Designing a minibinder against a Faecalibacterium Tat signal protein

The target was a Faecalibacterium protein annotated as a Tat (twin-arginine translocation) pathway signal sequence, possibly one domain of a larger protein. Its binding site was a hydrophobic, phenylalanine-rich patch of strands, bordered by loops bearing tyrosines and acidic side chains.

Target sequence: MKNITRRGFLQLMAATALVCATAPLTGCGKKNKKKLIIGTWYRQGSDDLAFTIYDDGTCMIDNDYGKGTWSIANEDQFTLTGFYGNSEIFTIIAIDKKSVTFGPPNADKNTDQTIVFWHTAEDAKNNAG

Starting minibinder, 63 residues: QLVPEYMRVFYIKELRKAFERILREGVTDREERKRRLVEFALSKGVDYDFAKKAFEHIEKKLN

Modelled complex:
Amino acid sequence: MKNITRRGFLQLMAATALVCATAPLTGCGKKNKKKLIIGTWYRQGSDDLAFTIYDDGTCMIDNDYGKGTWSIANEDQFTLTGFYGNSEIFTIIAIDKKSVTFGPPNADKNTDQTIVFWHTAEDAKNNAG
Amino acid sequence: QLVPEYMRVFYIKELRKAFERILREGVTDREERKRRLVEFALSKGVDYDFAKKAFEHIEKKLN
């Protein structure tokens, strides 16, 4: 019986366990964007509800006229699917607990083609520009 | 003034509201309803093909 071999194996398993422990934290970062996007959204400068994202993977724009599904890929590529049979891709330029800024697909952070939404109508109106 | 392609979906609500206004104004001719809705969409910078799809979809849901 070779005790060094067993200890080396156990230390490798412990190092692997530490790597596995950090992997859930990396998932929490991506999971945080999925958590932040859920809810109601109002276009900047408006008090009308623009769209709603549900935690079951569904979404709604204008109740019965624009229902579909959503996903986030590659950390920042937000997709809405099923609107008139199309898929629409947005880059999440910025998102926090109050607002989201979208750009075109694969946009860089300096894009001037953005649209901003807020979780509340109050904030959407207060930030009209 | 053109709405970027990825943003067109966020105009669905305004197009529905415009269609409802056209109906409330008493427009009964289908081609006139379509013409007015498409003109409204173009005035917002929404492209012609998306406006046509919107007209057909909204018409089906409201009629």

The structures here were all modeled, so read every effect on binding as a prediction and not a measurement.

In the starting design, the first baseline, binder helix 1 laid Tyr6, Val9, Phe10 and Ile12 across the patch, while its Arg8 and Arg16 formed salt bridges with target Glu88 and Asp62. Helix 3 covered target Tyr65 and Tyr84. Each variant changed the baseline binder and replaced it only if the prediction improved.

The first variant, Tyr6Gln/Phe10Gln/Ala54Gly/Ile58Leu, was predicted to bind worse and had no reliable pose. Binder Tyr6 had rested on target Phe90 and Pro104, and binder Phe10 among target Phe51, Phe90 and Phe117. Polar glutamines probably suit this greasy surface poorly, though glycine may also have loosened helix 3.

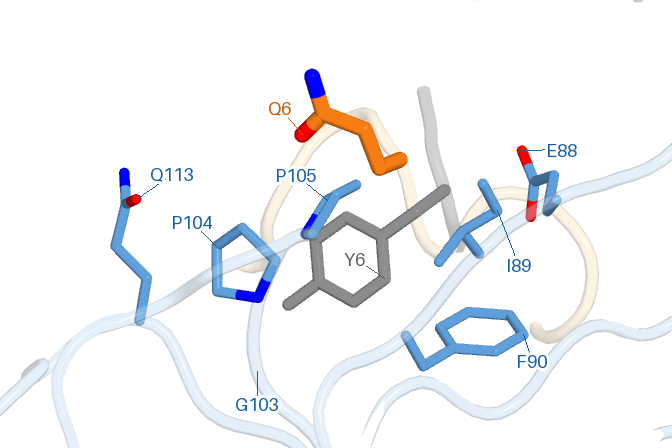
Tyr6Gln near target Phe90 and Pro104, with the old side chain gray, the new one orange and target residues blue. In every panel, a dashed line is a polar contact in that particular model; the description keeps to bonds found in a majority of the models.

With Met7Trp/Lys61Asn, predicted binding stayed about the same, and the baseline was kept. Binder Trp7 reached beyond target Ile115 to Phe90 and Thr114. Binder Asn61, however, only grazed target Tyr65, where lysine had lain against both it and Asp64. A gain and a loss may have canceled, or neither mattered much.

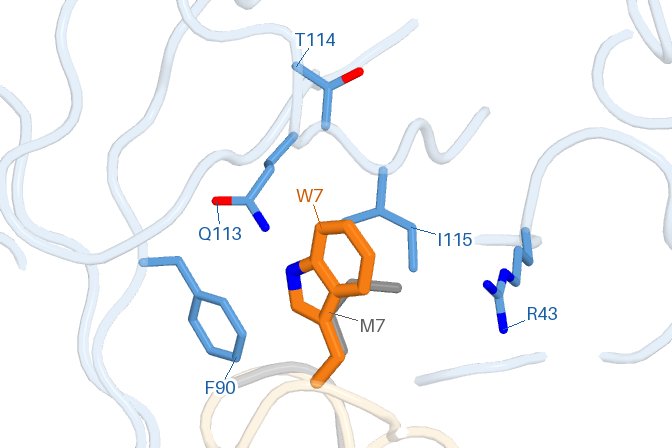
Met7Trp beside target Phe90, Thr114 and Ile115.

Val9Arg/Tyr11Phe/Lys17Met/Lys61Asp was expected to be a much weaker binder. It could not be placed with confidence, but the old contacts suggest reasons. Arginine put a charge where valine had touched target Ile61 and Phe83, phenylalanine lacked the hydroxyl to bond with target Arg43, and methionine could not pair with target Asp48.

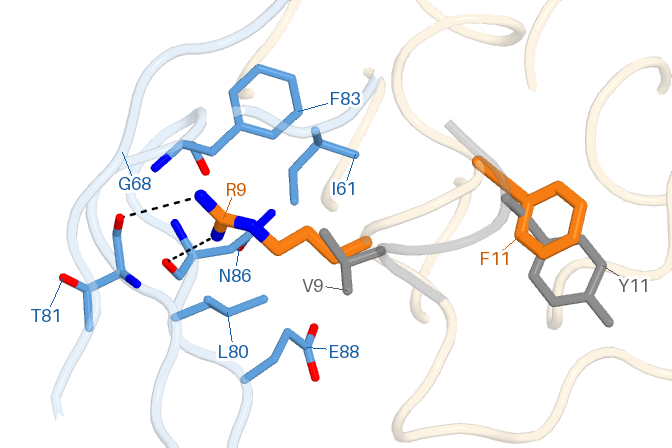
Val9Arg and Tyr11Phe, shown with target Ile61, Phe83 and Glu88.

Glu20Pro/Leu62Asn was predicted to bind worse, and its pose was uncertain. Binder Glu20 had only brushed target Tyr65, while binder Leu62 had packed against that ring. Proline may have distorted helix 1, and asparagine offers a ring less nonpolar surface than leucine does.

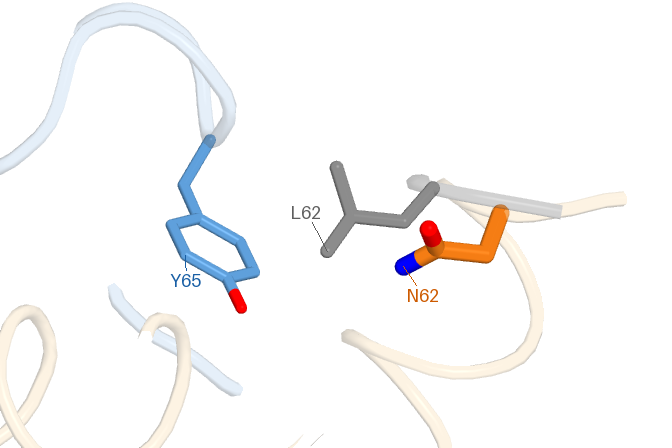
Leu62Asn beside target Tyr65.

Met7Leu/Leu42Lys/Val46Ile/Ile58Tyr was predicted to bind much better, and all four changes entered the baseline. In helix 3, binder Ile58 had leaned on target Tyr65; the tyrosine instead packed against target Tyr84 and hydrogen-bonded to it. Binder Leu7 kept the contact with target Ile115, and binder positions 42 and 46 had no steady partner. The tyrosine pairing is a plausible contributor, although it was not tested alone. The gain came despite binder Lys17 losing its salt bridge to target Asp48.

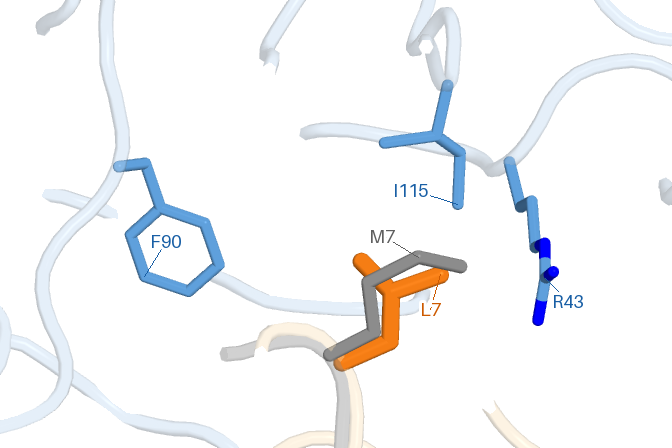
Met7Leu with target Arg43, Phe90 and Ile115.

Against this new baseline, Lys13Tyr/Ala54Val was expected to be a far weaker binder. No dependable pose emerged. Binder Lys13 had lain against target Asp62, so tyrosine removed a positive charge beside an acid. Binder Ala54 had sat on target Tyr84, where a branched valine may not fit.

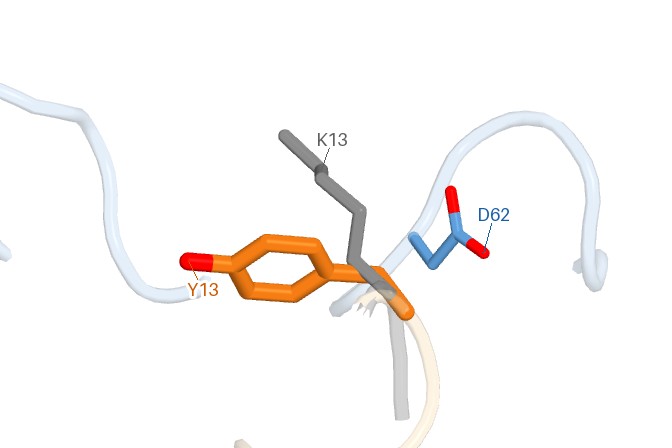
Lys13Tyr near target Asp62, with the variant laid onto the earlier design's pose.

Leu7Val/Val9Ala/Tyr11Ser/Phe50Leu was predicted to bind much worse, with no clear placement on the target. Each change shrank an interface side chain. The originals had met target Ile115, Phe83, Arg43 and Tyr84, respectively, and their shorter replacements may have fallen short of those partners.

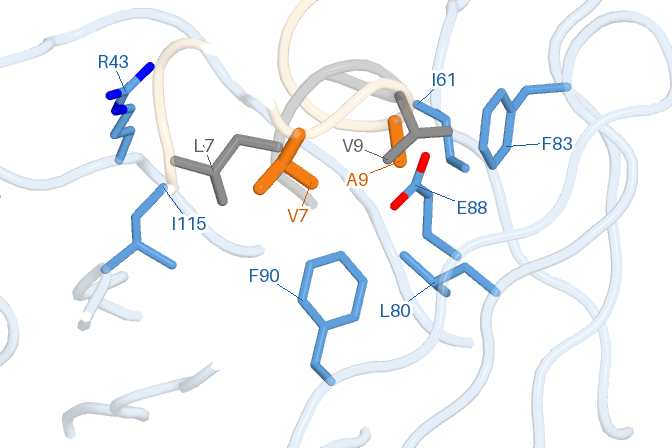
Val9Ala and Leu7Val with target Ile61, Phe83 and Ile115.

Much worse binding was also predicted for Phe50Tyr/Ala54Leu. Both helix 3 positions had packed against target Tyr84. Afterward the tyrosine only skimmed target Glu88, the leucine hardly reached target Tyr65 and Tyr84, and binder Tyr58 lost its hydrogen bond. The added bulk seems to have disturbed the fit around target Tyr84.

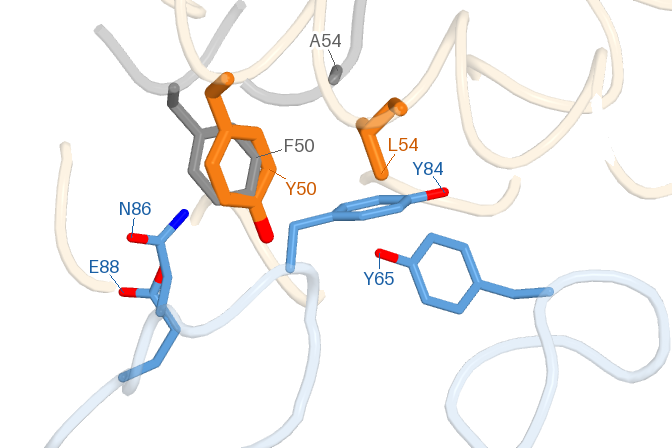
Phe50Tyr and Ala54Leu with target Tyr65, Tyr84 and Glu88.

Tyr6Phe/Ile12Ala/Lys13Tyr/Lys42Glu was expected to be a much weaker binder, and its pose was unresolved. Binder Tyr6 had hydrogen-bonded to the backbone of target Gln113, which a phenylalanine side chain cannot do. Alanine probably left a gap where binder Ile12 had met target Tyr65, Phe83 and Tyr84, and the lysine beside target Asp62 was gone again.

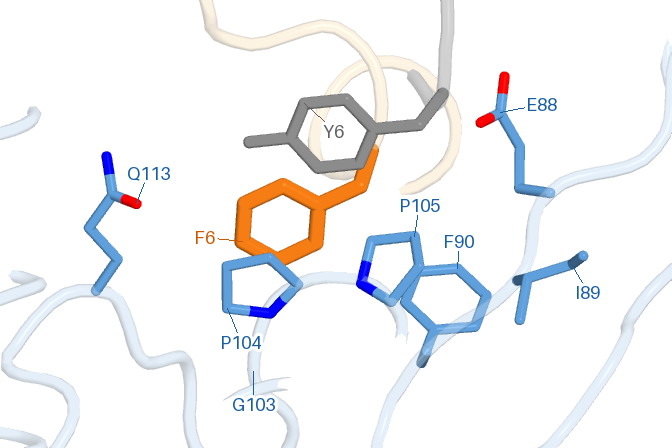
Tyr6Phe near target Phe90, Pro104 and Gln113.

Val9Ala/Lys13Arg/Leu15Lys/His57Glu was predicted to bind far worse. Without a trustworthy pose, only the old contacts offered clues. Binder Leu15 and His57 had both touched target Tyr84, so the variant put charges around that ring while trimming the valine that had met target Ile61 and Phe83.

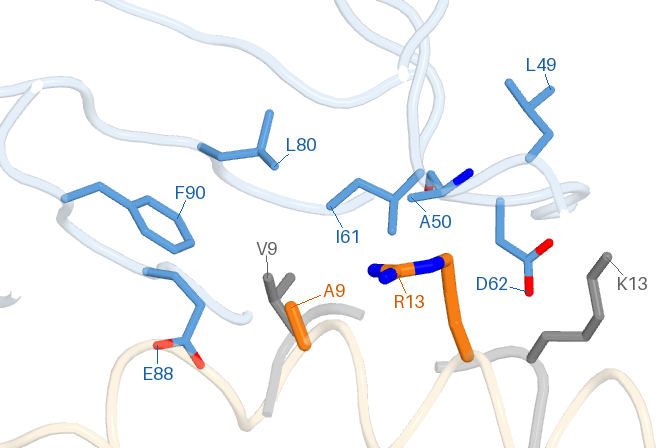
Val9Ala and Lys13Arg with target Ile61, Asp62 and Glu88.

Tyr6Trp/Phe19Tyr was expected to be a stronger binder and became the baseline. Binder Trp6 gave up the hydrogen bond to target Gln113, but kept target Phe90, Gly103 and Pro104 and also packed against Phe102, Gln113, Thr114 and Ile115. Binder position 19 had no lasting contact before or after. The broad indole ring is therefore the likelier cause, though the two changes were never separated.

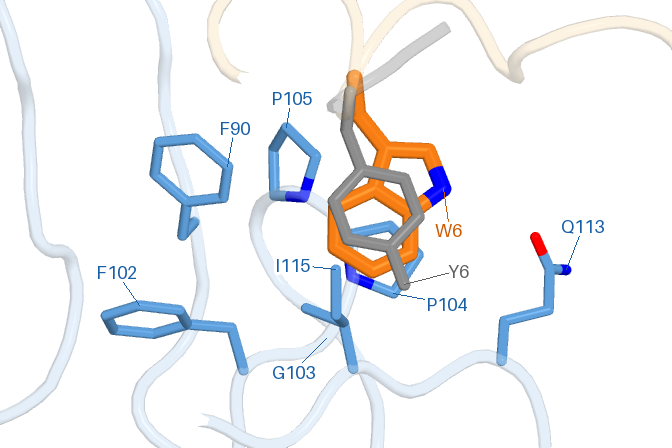
Tyr6Trp among target Phe90, Phe102, Pro104 and Ile115.

Trp6Phe/Tyr11Phe/Lys13Tyr/His57Lys was predicted to bind much worse than that baseline and gave no convincing pose. Besides shrinking the ring at position 6, it replaced binder residues that had hydrogen-bonded to target Arg43, the Leu49 backbone and Tyr84. Any of these losses could have mattered.

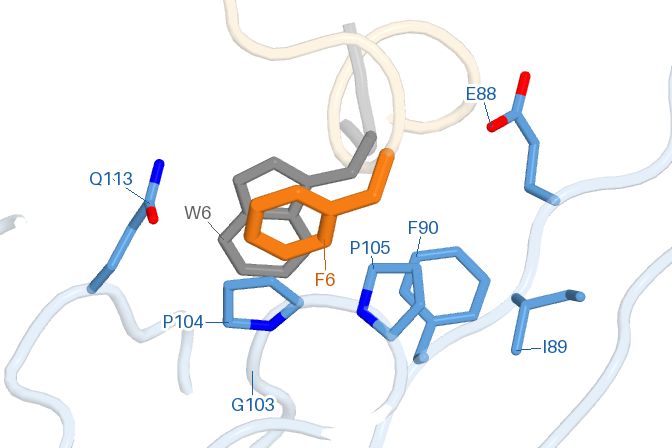
Trp6Phe near target Phe90, Gly103 and Pro104.

For Trp6Phe/Val9Ala/Lys34Leu/Tyr58Arg, the prediction was far worse binding. Binder Phe6 held only target Phe90, Gly103 and Pro104, and binder Ala9 kept target Phe83 but lost Ile61 and Glu88. Binder Leu34 stayed out of the interface. Binder Arg58 gained a salt bridge with target Asp64, apparently too little to offset the thinner packing.

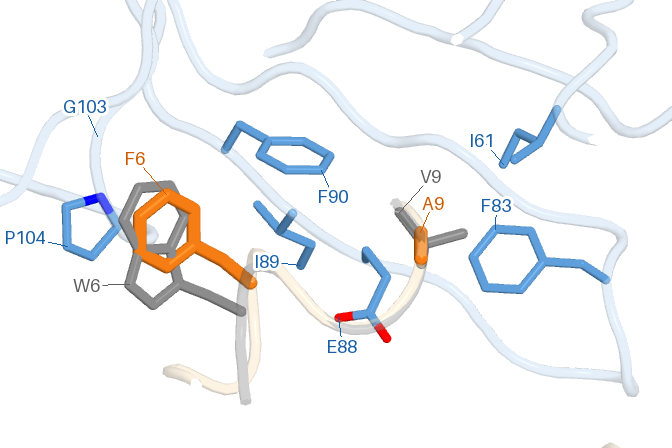
Trp6Phe and Val9Ala with target Ile61, Phe83 and Phe90.

Trp6Phe/Val9Ala/Tyr11Phe/Ile12Phe was expected to be a far weaker binder and could not be reliably positioned. It reduced two hydrophobic side chains and removed the hydroxyl facing target Arg43. A rigid ring at binder position 12 may also have crowded target Phe83 and Tyr84, where isoleucine had fitted.

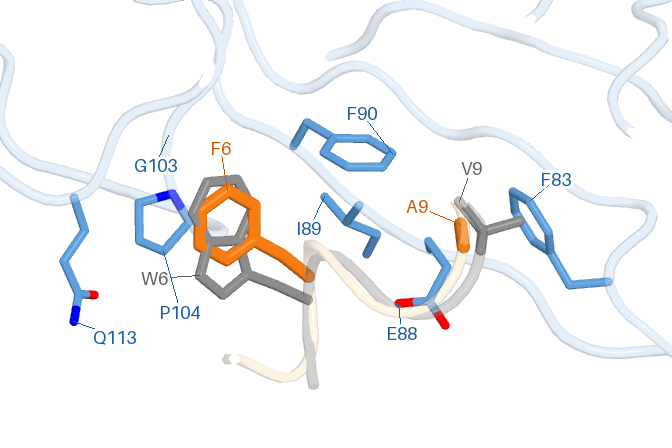
Trp6Phe and Val9Ala with target Phe83, Phe90 and Pro104.

Trp6Phe/Leu7Ala/Glu25Arg/Lys44Tyr was predicted to bind much worse. Yet binder Phe6 touched the same target residues as tryptophan had, binder Ala7 still reached target Ile115, and the other two positions remained without steady partners. The contacts did not explain this result.

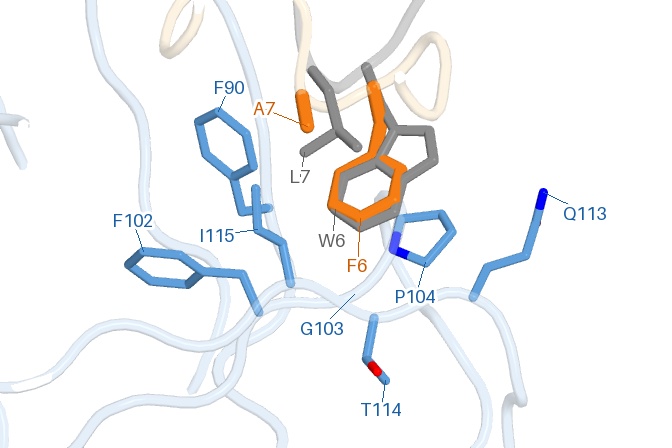
Trp6Phe and Leu7Ala with target Phe90, Phe102 and Ile115.

Trp6Tyr/Phe10Met/Arg16His/Lys53Phe was expected to be a much weaker binder, with its placement left in doubt. Flexible methionine replaced the ring that had nestled among target Phe51, Phe90 and Phe117. Histidine, shorter than arginine and mostly neutral, was unlikely to preserve the salt bridge to target Asp62. The indole and a lysine touching target Tyr84 went too.

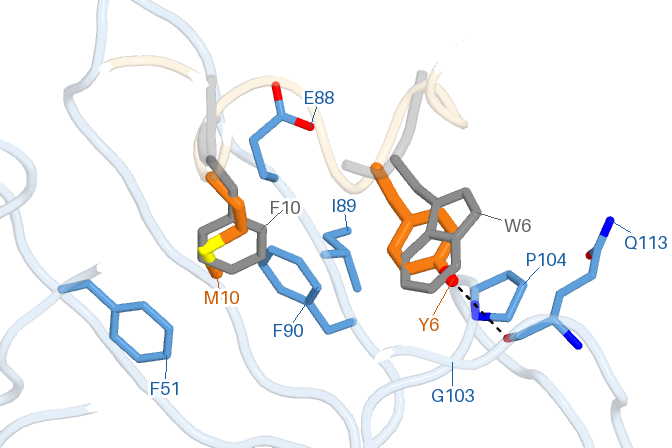
Trp6Tyr and Phe10Met with target Phe51, Phe90 and Pro104.

Ile12Val/Arg16Lys was predicted to bind far worse, although both changes were conservative. Binder Val12 kept target Tyr84 but lost Phe83, and binder Lys16 formed its salt bridge with target Asp64 instead of Asp62. Reach and shape appear to matter here, beyond simply being hydrophobic or positive.

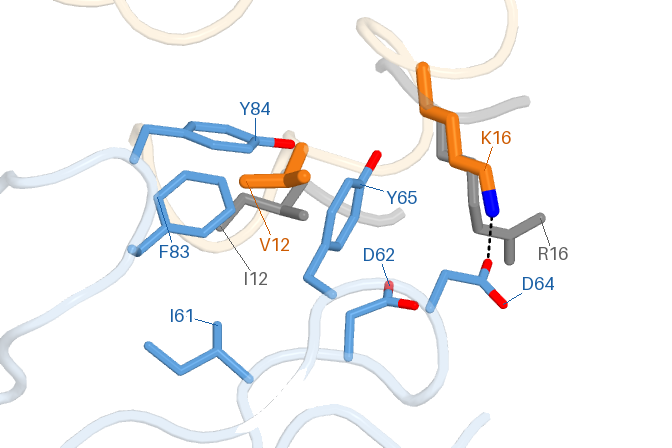
Ile12Val and Arg16Lys with target Asp62, Asp64, Phe83 and Tyr84.

Phe10Leu/Leu62Glu was expected to be a much weaker binder. Binder Leu10 retained target Phe117 but no longer reached Phe51 or Phe90, and binder Glu62 made only glancing contact with target Tyr65. Both changes withdrew nonpolar surface from aromatic partners, so either could be responsible.

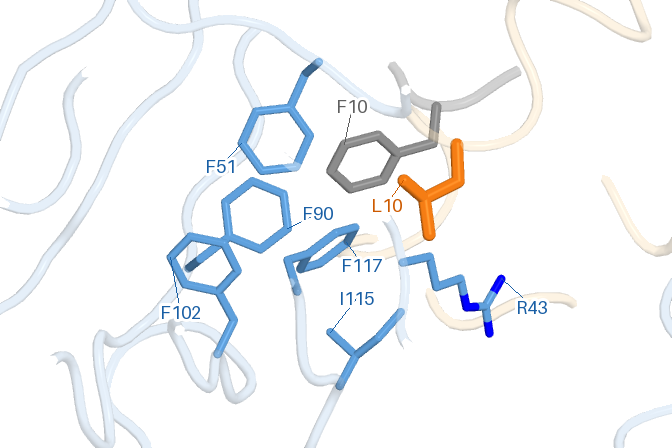
Phe10Leu among target Phe51, Phe90 and Phe117.

The best design overall carried Tyr6Trp/Met7Leu/Phe19Tyr/Leu42Lys/Val46Ile/Ile58Tyr. It was predicted to bind far better than the start, and its interface was modeled with confidence.

Final sequence: QLVPEWLRVFYIKELRKAYERILREGVTDREERKRRLVEFAKSKGIDYDFAKKAFEHYEKKLN

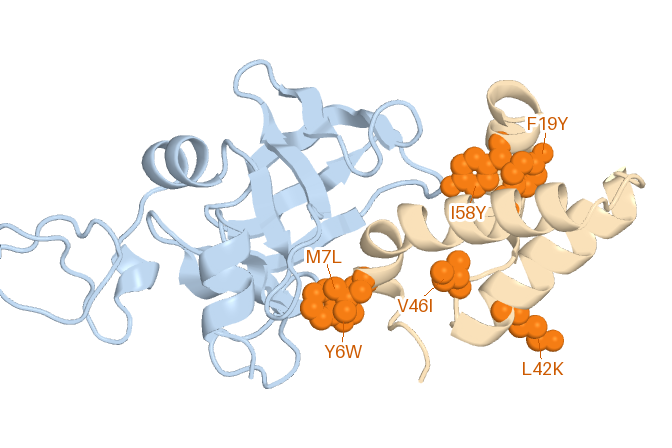
The whole final complex, with the target pale blue, the binder pale orange and side chains that differ from the start as orange spheres.

For this target, the predictions favor a helix 1 that fills the hydrophobic patch: Trp6 spread from target Phe90 to Ile115, Phe10 among the target's phenylalanines, and Val9 and Ile12 against target Phe83. Around that core, binder Arg8, Tyr11, Lys13 and Arg16 supply polar partners for target Glu88, Arg43, the Leu49 backbone and Asp62, respectively. On helix 3, they favor Phe50, a small Ala54 and His57 around target Tyr84, with binder Leu62 on target Tyr65. Binder Leu7 and Tyr58 arrived with the large gain, though the tyrosine only grazed the target in the final model.

Because changes always came in groups, the warnings about single positions are inferences. The predictions argue against phenylalanine at binder position 6, nonaromatic residues at 10, smaller side chains at 9 or 12, extra bulk at 54 and polar residues at 62. They also favor leaving binder Tyr11, Lys13 and Arg16 in place, since even their close chemical relatives appeared only in variants expected to bind much worse.